A phenylalanine sits at the heart of this site, on a target whose other contact points are mostly leucines and charged side chains. The target is an HTH cro/C1-type domain-containing protein from Treponema, and domains of this family typically bind DNA. The binder is a small protein built from four helices.

Target sequence: MGSTFRQNLKDELSFQGMTVKELSAKTGIPKPTLDCYLSSRETMPPASAAVRIAQALKVSVEFLVTGGETRKTETLLNELKYKSVKDILADLLKLDENTLTYIRPMIHAAVEAQEGRAVAEKKSPTYGPDSDK

Starting binder: SDEEIDALLDLAKRLIRANPALTERQKDQLIEIFERVARLAKRRGGGEDGEEDLEDLAVAVTALLVAPNSPTVARGVFRWLSRKAEEIEAAADD

Predicted complex (target, then binder):
Amino acid sequence: MGSTFRQNLKDELSFQGMTVKELSAKTGIPKPTLDCYLSSRETMPPASAAVRIAQALKVSVEFLVTGGETRKTETLLNELKYKSVKDILADLLKLDENTLTYIRPMIHAAVEAQEGRAVAEKKSPTYGPDSDK
Amino acid sequence: SDEEIDALLDLAKRLIRANPALTERQKDQLIEIFERVARLAKRRGGGEDGEEDLEDLAVAVTALLVAPNSPTVARGVFRWLSRKAEEIEAAADD
Repeated sequence: MGSTFRQNLKDELSFQGMTVKELSAKTGIPKPTLDCYLSSRETMPPASAAVRIAQALKVSVEFLVTGGETRKTETLLNELKYKSVKDILADLLKLDENTLTYIRPMIHAAVEAQEGRAVAEKKSPTYGPDSDK
Repeated sequence: SDEEIDALLDLAKRLIRANPALTERQKDQLIEIFERVARLAKRRGGGEDGEEDLEDLAVAVTALLVAPNSPTVARGVFRWLSRKAEEIEAAADD
């Protein structure tokens, strides 16, 4: 587990552009108490506080504790690095918006297929494999 | 090159603004972290660090392109670039 409650909370506040003061107002948790959860001591909140924080941020308690689906994104980013995406992106940067609109669904479908292959039982290439690159 | 960084940044902004699953604040924060990494990359300039920075920006943009409606991917890209920015800034302090 590479992430902690402190890291997940800090990152989610930043991603949402929410201040600790705003979170305090939304949760009813005093700001000094929230500051403790964000401190380098990595104090784990009690379950009731974690629920209120999760509800205010519209995420699950599990996400705040474990990082949740962030690991799927890290896997995607690492796989894109392996594929040497610089060449693909150089070509994409030459395309106009109309052409990009036409190819976005194909890229999205490829990502969904790749996520499905993370389940070993879905390795069958039901369409031609020459279009996957 | 600074032109390639700017091109990636422009594409990222288009993809972020078009993502219907993000709030306006989330779009702003994600655009801001792309801009911050782009500024840091321009300061570091060329060489191996510059090519790595450009490649990391390209990977982040590609992730947004392959999952254009995903708030989970957008969050992951935000966090990934935040770590990148912190790493560059920590290296500069050494």

That phenylalanine is the target's Phe15. In the starting model it is touched by the binder's Gln26 and Gln29 on helix 2 and by Arg75 and Phe78 on helix 4. Nearby, the binder's Arg79 forms a salt bridge with the target's Asp11. Helix 3 of the binder covers the target's leucines and Lys81.

Nothing here is measured: the structures are computed, and the effect of each mutation is inferred from how a structure prediction model scores the interface. Each step changes the template, the best design so far.

## Step 1: positions 29, 65 and 69

The mutations are Gln29 to Asp, Leu65 to Phe and Asn69 to Phe. Predicted affinity decreases sharply, and the template stays as it was. In the template, Gln29 hydrogen-bonds to the backbone of the target's Ser14 and touches Phe15 and Gly17, Leu65 rests on the target's Leu92 and Ile107, and Asn69, in a loop, has no steady contact. With all three changed, the model no longer places the binder reliably, so the new contacts can't be read and no single mutation can be blamed.

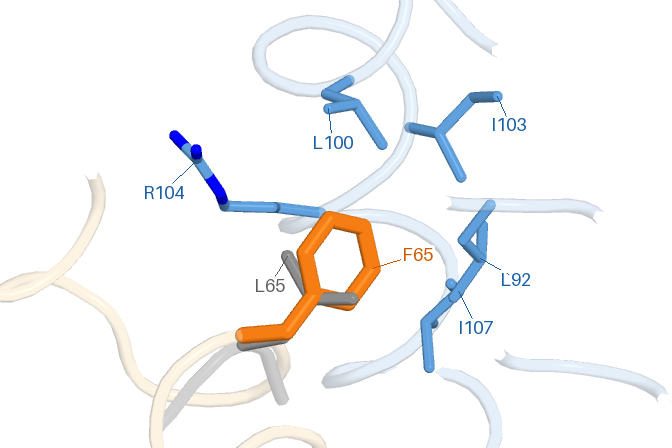
Leu65 to Phe on the binder, old side chain in gray and new one in orange, with the target's Leu92, Leu100, Ile103, Arg104 and Ile107 in blue. Dashes in these pictures mark polar contacts in a single prediction; the text follows the consensus of the predictions, so the two can differ.

## Step 2: positions 26 and 74

Gln26 to Asn on helix 2 is paired with Ala74 to Leu on helix 4. Predicted affinity decreases, so neither is kept. Gln26 lies against the target's Phe15 and Gln16; Asn26 keeps Phe15, and hydrogen-bonds to its backbone, but loses Gln16. A likely factor is that Asn is one carbon shorter and covers less surface. Residue 74 has only slight contact with Phe15 either way, and the binder's Leu65 also loses the target's Leu92.

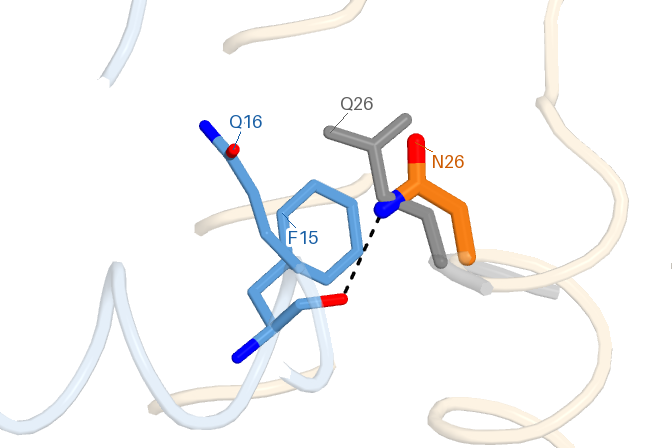
Gln26 to Asn on the binder, beside the target's Phe15 and Gln16.

## Step 3: positions 63 and 74

Here Ala63 to Leu on helix 3 joins Ala74 to Ser on helix 4. Predicted affinity is essentially unchanged, and the template stands. Ala63 only grazes the target's Leu76, Leu77 and Leu80, while Leu63 sits firmly on the first two. Ser74 makes closer contact with Phe15 than Ala74 does. The added contacts bring no predicted gain, and the model doesn't show why.

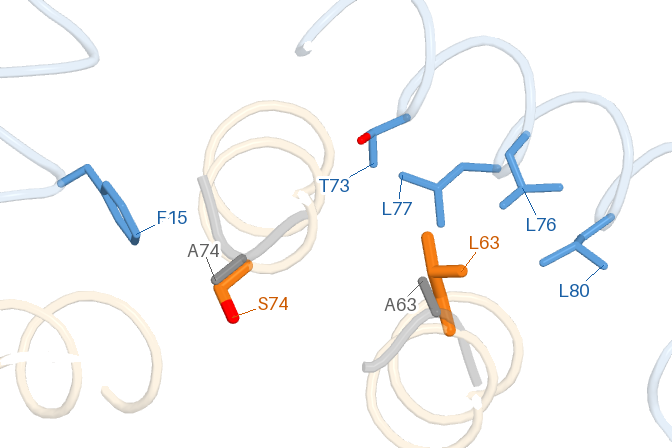
Ala63 to Leu and Ala74 to Ser on the binder, near the target's Phe15, Thr73, Leu76, Leu77 and Leu80.

## Step 4: positions 73 and 79

Two helix 4 mutations come together: Val73 to Ala and Arg79 to His. They are dropped, because predicted affinity decreases. Arg79 has a salt bridge with the target's Asp11, a hydrogen bond to Asn8 and contact with Thr70. His79 still touches Asp11 and Thr70 but loses both the salt bridge and the hydrogen bond. Losing a full positive charge beside an acidic residue probably contributes, though Val73, which only brushes the target's Thr73, changes too.

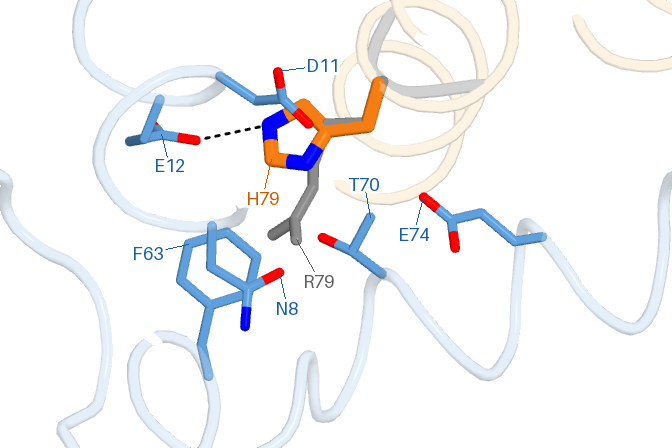
Arg79 to His, with the old binder laid onto the new pose, near the target's Asn8, Asp11, Glu12, Phe63, Thr70 and Glu74.

## Step 5: positions 69 and 78

Asn69 to Tyr in the loop is tried with Phe78 to Leu on helix 4. The result is a decrease in predicted affinity, and the template is retained. Phe78 covers the target's Ser14 and Phe15; Leu78 holds on to Phe15 alone. Leu is still greasy but smaller and not aromatic, which may make it a poorer partner for Phe15. Residue 69 has no steady contact before or after, so its share is unclear.

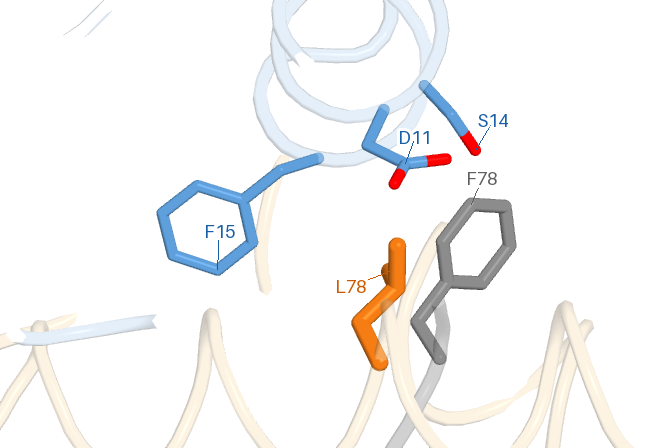
Phe78 to Leu on the binder, facing the target's Asp11, Ser14 and Phe15.

## Step 6: positions 77 and 83

The next pair, both on helix 4, is Val77 to His and Arg83 to Asn. Again predicted affinity decreases and the template does not change. His77 gains firmer contact with the target's Leu77 than Val77 had. Arg83, however, gives up its salt bridge with the target's Asp11, and Asn83 touches nothing steadily. The lost charge pair is a plausible cause, but the two mutations are not separated.

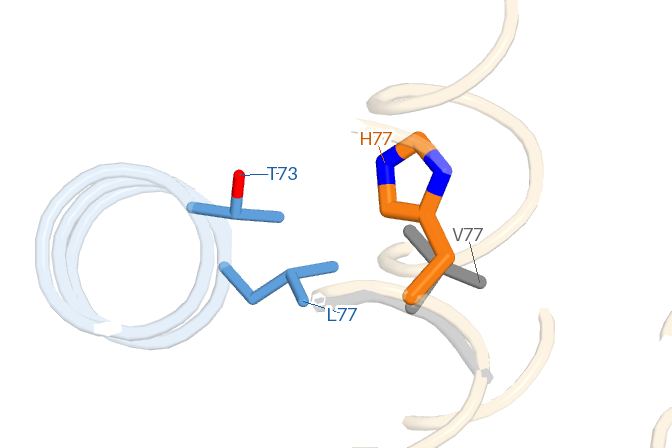
Val77 to His on the binder, next to the target's Thr73 and Leu77.

## Step 7: positions 15 and 80

Leu15 to Phe on helix 1 accompanies Trp80 to Gln on helix 4. Predicted affinity hardly moves, and the template is kept. Leu15 has only a light touch on the target's Arg104, which Phe15 of the binder loses. Trp80 rests on the target's Leu77, and so does Gln80. Since Gln keeps that contact, the wide aromatic ring may not be essential here.

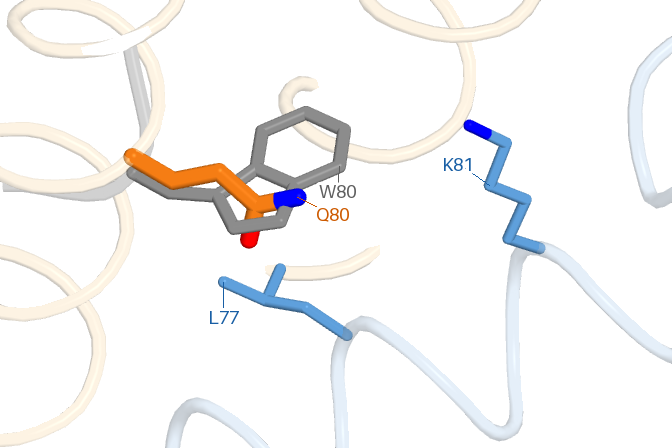
Trp80 to Gln on the binder, with the target's Leu77 and Lys81.

## Step 8: positions 69 and 78 again

This time the mutations are Asn69 to Asp and Phe78 to Asn. Predicted affinity decreases, leaving the template in place. Phe78 covers the target's Ser14 and Phe15, whereas Asn78 has slight contact with Asp11 and Ser14 and none with Phe15. A small polar side chain is a weak substitute for an aromatic one beside Phe15, which likely matters. Asp69 makes no steady contact, but its effect isn't isolated.

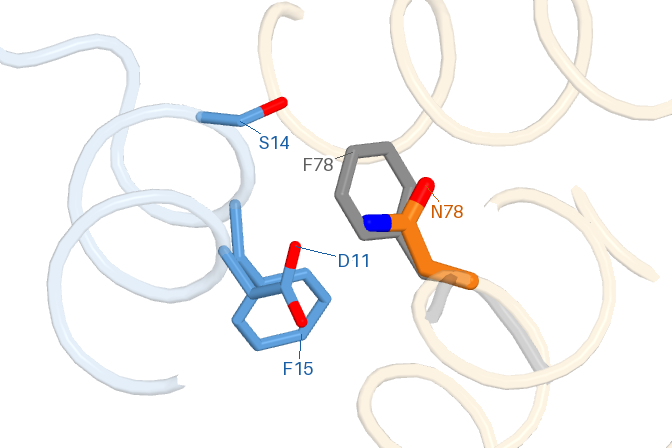
Phe78 to Asn on the binder, by the target's Asp11, Ser14 and Phe15.

## Step 9: positions 59 and 71

Val59 to Ala on helix 3 is combined with Pro71 to Ile at the start of helix 4. Predicted affinity increases, and both mutations enter the template. Ala59 keeps the target's Leu80 and Lys81 but gives up Leu77 and Val85. Ile71 settles against Phe15, which Pro71 only grazed. That extra greasy contact may help, yet the gain belongs to the pair.

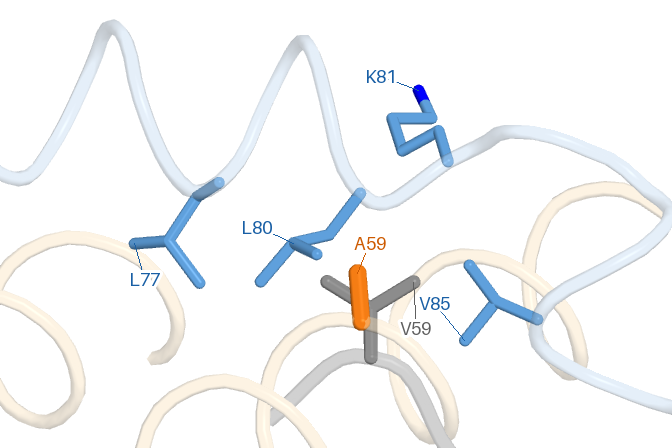
Val59 to Ala on the binder, near the target's Leu77, Leu80, Lys81 and Val85.

## Step 10: positions 56, 62 and 80

Three mutations are made: Asp56 to Glu and Thr62 to Ile on helix 3, and Trp80 to Phe on helix 4. Together they lower predicted affinity, so the template remains. Glu56 keeps the salt bridge with the target's Lys81. Ile62 trades Leu80 for Leu92, and Phe80 still reaches Leu77. Elsewhere the binder's Glu52 loses its own salt bridge with Lys81, a possible cost in charge pairing. Which mutation is responsible can't be told.

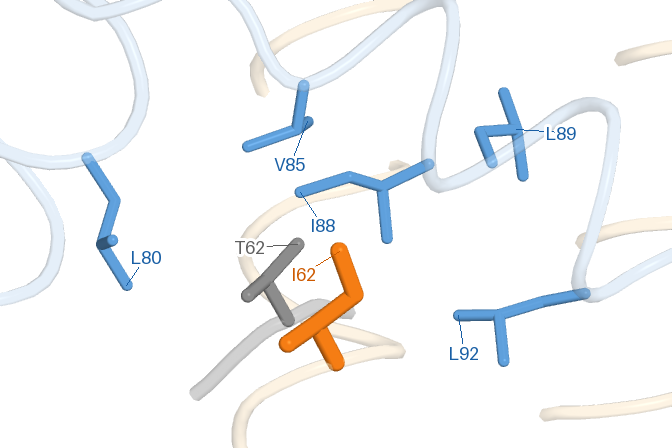
Thr62 to Ile on the binder, with the target's Leu80, Val85, Ile88, Leu89 and Leu92.

## Step 11: positions 58, 60 and 76

Large side chains replace small ones in Ala58 to His, Ala60 to Trp and Gly76 to His. Predicted affinity decreases, and none is carried forward. The small residues lie close to the target with only light contact. After the change, the binder shifts in the modelled pose, Trp60 and His76 find no steady contact, and Glu52 and Asp56 lose their salt bridges with the target's Lys81. Added bulk may be what pushes the binder out of place.

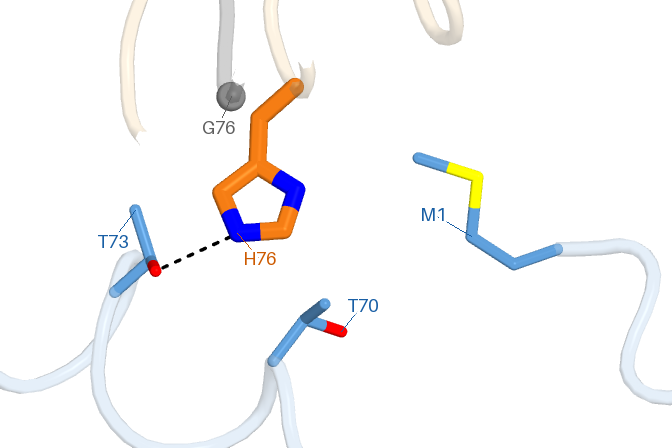
Gly76 to His on the binder, near the target's Met1, Thr70 and Thr73.

## Step 12: positions 26 and 66

Gln26 to Met on helix 2 is tested with Val66 to Ile on helix 3. With the pair in place, predicted affinity increases, and both join the template. Met26 holds the same two target residues as Gln26, Phe15 and Gln16. Ile66 loses the contacts Val66 had with Ile107 and Val111, and only grazes Leu76. A less polar side chain beside Phe15 could account for the gain, but this step doesn't prove it.

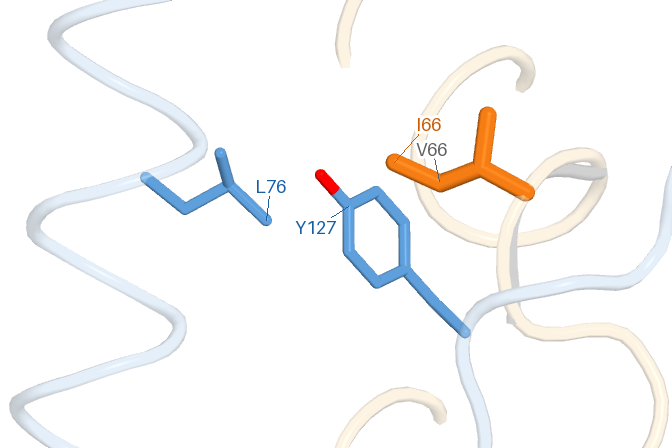
Val66 to Ile, with the old binder laid onto the new pose, near the target's Leu76 and Tyr127.

## Step 13: positions 66 and 80

Ile66 to Val undoes a recent change, alongside Trp80 to Tyr. Predicted affinity stays about level, so the template keeps Ile66 and Trp80. Val66 has light contact with the target's Ile107 and His108 in place of Leu76. Tyr80 rests on Leu77 just as Trp80 does. Both new side chains resemble the old in character, which fits the small effect.

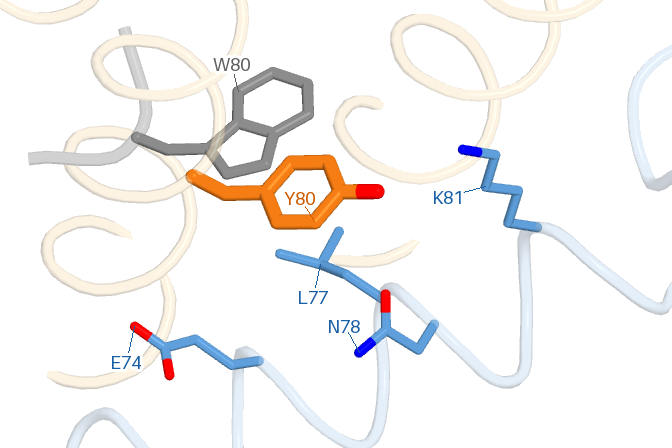
Trp80 to Tyr on the binder, beside the target's Glu74, Leu77, Asn78 and Lys81.

## Step 14: positions 29 and 62

Gln29 to Ala and Thr62 to Val make little difference to predicted affinity, and the template is unchanged. Ala29 loses the hydrogen bond to the backbone of the target's Ser14 but still touches Phe15. Val62 reaches Val85 and Leu89 as well as Leu80. Greasy contact gained at one position may offset polar contact lost at the other.

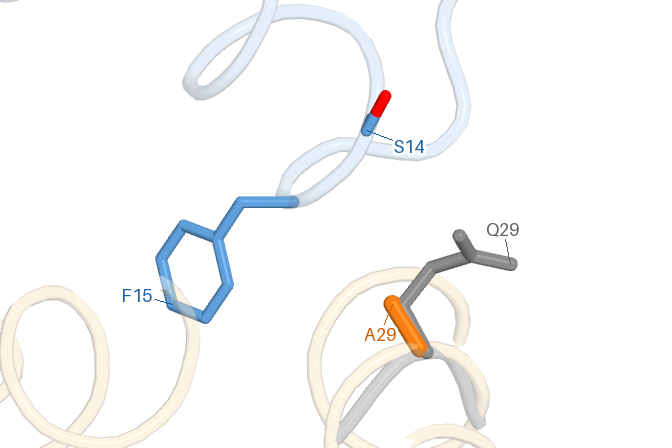
Gln29 to Ala, with the old binder laid onto the new pose, near the target's Ser14 and Phe15.

## Step 15: positions 66 and 80 once more

Now Ile66 to Leu is paired with Trp80 to Tyr. No real change in predicted affinity follows, and neither is adopted. Leu66 lightly touches the target's Leu80, Ile107 and Val111, and Tyr80 again keeps Leu77. One greasy residue replaces another at 66, so a small effect is unsurprising.

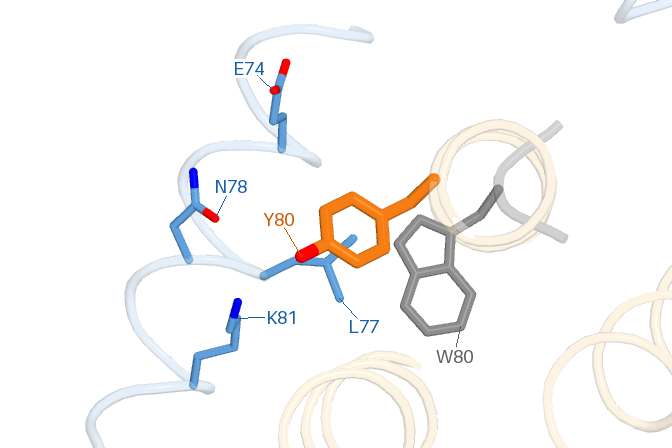
Trp80 to Tyr on the binder, in a second pairing, with the target's Glu74, Leu77, Asn78 and Lys81.

## Step 16: positions 32, 55 and 74

The mutations are Glu32 to Lys on helix 2, Glu55 to Ala on helix 3 and Ala74 to Ser on helix 4. Predicted affinity increases, and all three are carried forward. Residue 32 has no steady contact in either form, and residue 74 only grazes Phe15. Ala55 sits more closely on the target's Lys81 than Glu55 did, although it gives up a negative charge there. The contacts don't explain the gain, nor which mutation brings it.

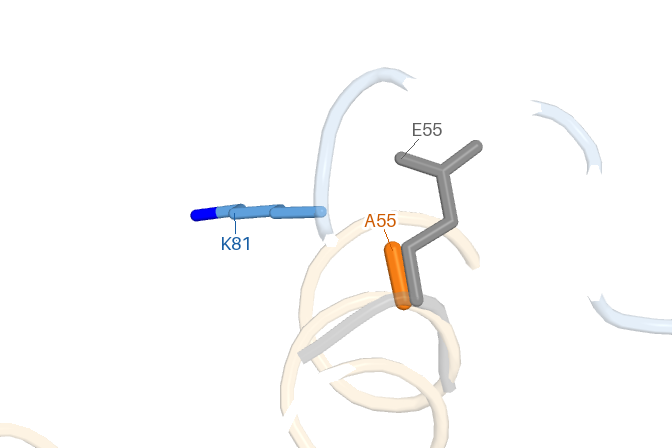
Glu55 to Ala, with the old binder laid onto the new pose, next to the target's Lys81.

## Step 17: positions 10 and 11

On helix 1, Asp10 to Glu comes with Leu11 to Ala. Predicted affinity is about the same, and the template holds. Residue 10 makes no steady contact and keeps its negative charge. Ala11 still rests on the target's Leu93, as Leu11 does, so the smaller side chain seems to be enough.

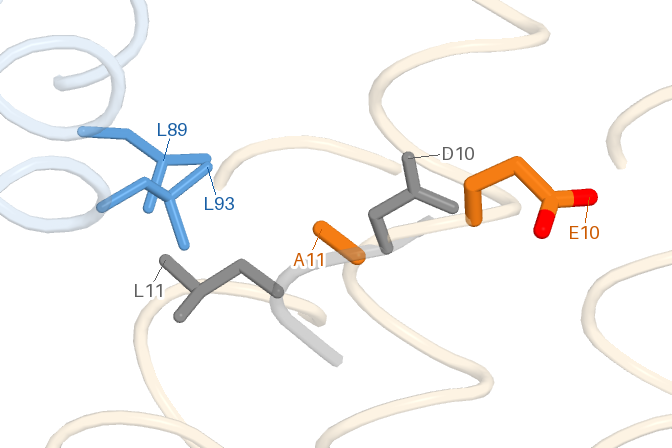
Leu11 to Ala and Asp10 to Glu on the binder, near the target's Leu89 and Leu93.

## Step 18: positions 11 and 72

Leu11 to Ala returns, joined by Thr72 to Glu on helix 4. Predicted affinity barely differs, and the template is left alone. Ala11 again keeps Leu93. Thr72 lightly touches the target's Glu69 and Thr73; Glu72 retains only Thr73, perhaps because two negative charges repel.

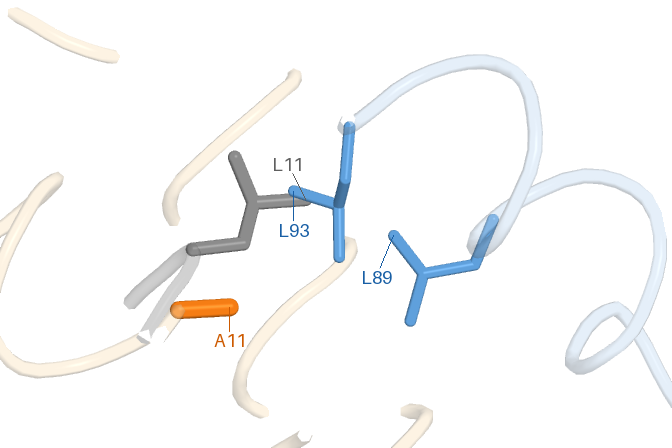
Leu11 to Ala on the binder, in its second pairing, with the target's Leu89 and Leu93.

## The final design

The best design is the template left by step 16. It carries Gln26 to Met, Glu32 to Lys, Glu55 to Ala, Val59 to Ala, Val66 to Ile, Pro71 to Ile and Ala74 to Ser, and its predicted affinity is far higher than the starting binder's.

Final binder: SDEEIDALLDLAKRLIRANPALTERMKDQLIKIFERVARLAKRRGGGEDGEEDLADLAAAVTALLIAPNSITVSRGVFRWLSRKAEEIEAAADD

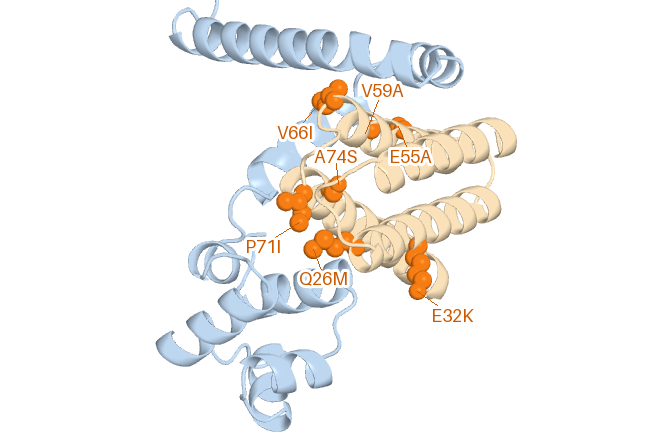
The whole final complex, target in pale blue and binder in pale orange, with the side chains that differ from the start shown as orange spheres.

## What this target wants from a binder

Around the target's Phe15, the predictions favor greasy or aromatic side chains. Phe78 is the clearest case: both Leu and Asn there come with lower predicted affinity, though residue 69 changes each time. Met26 and Ile71 each arrive in a pair that improves the prediction, while the shorter Asn26 is in a pair that worsens it.

Near the target's Asp11, positive charge looks worth keeping. Replacing Arg79 or Arg83 accompanies a decrease, each time with a second mutation. Around the target's Lys81, the final model keeps salt bridges from Glu52 and Asp56, but the improvement that includes Glu55 to Ala suggests that not every acid nearby is needed.

Along the target's leucines, several positions are tolerant. Ala serves as well as Leu at 11; Val, Ile and Leu look interchangeable at 66; and Gln or Tyr can stand in for Trp80. Phe80 appears only in a triple that does worse, so it remains undecided.

What the predictions disfavor is large side chains forced in together at 58, 60 and 76. Changes at loop residue 69 also deserve caution, since every set containing one does worse, though none tests it alone.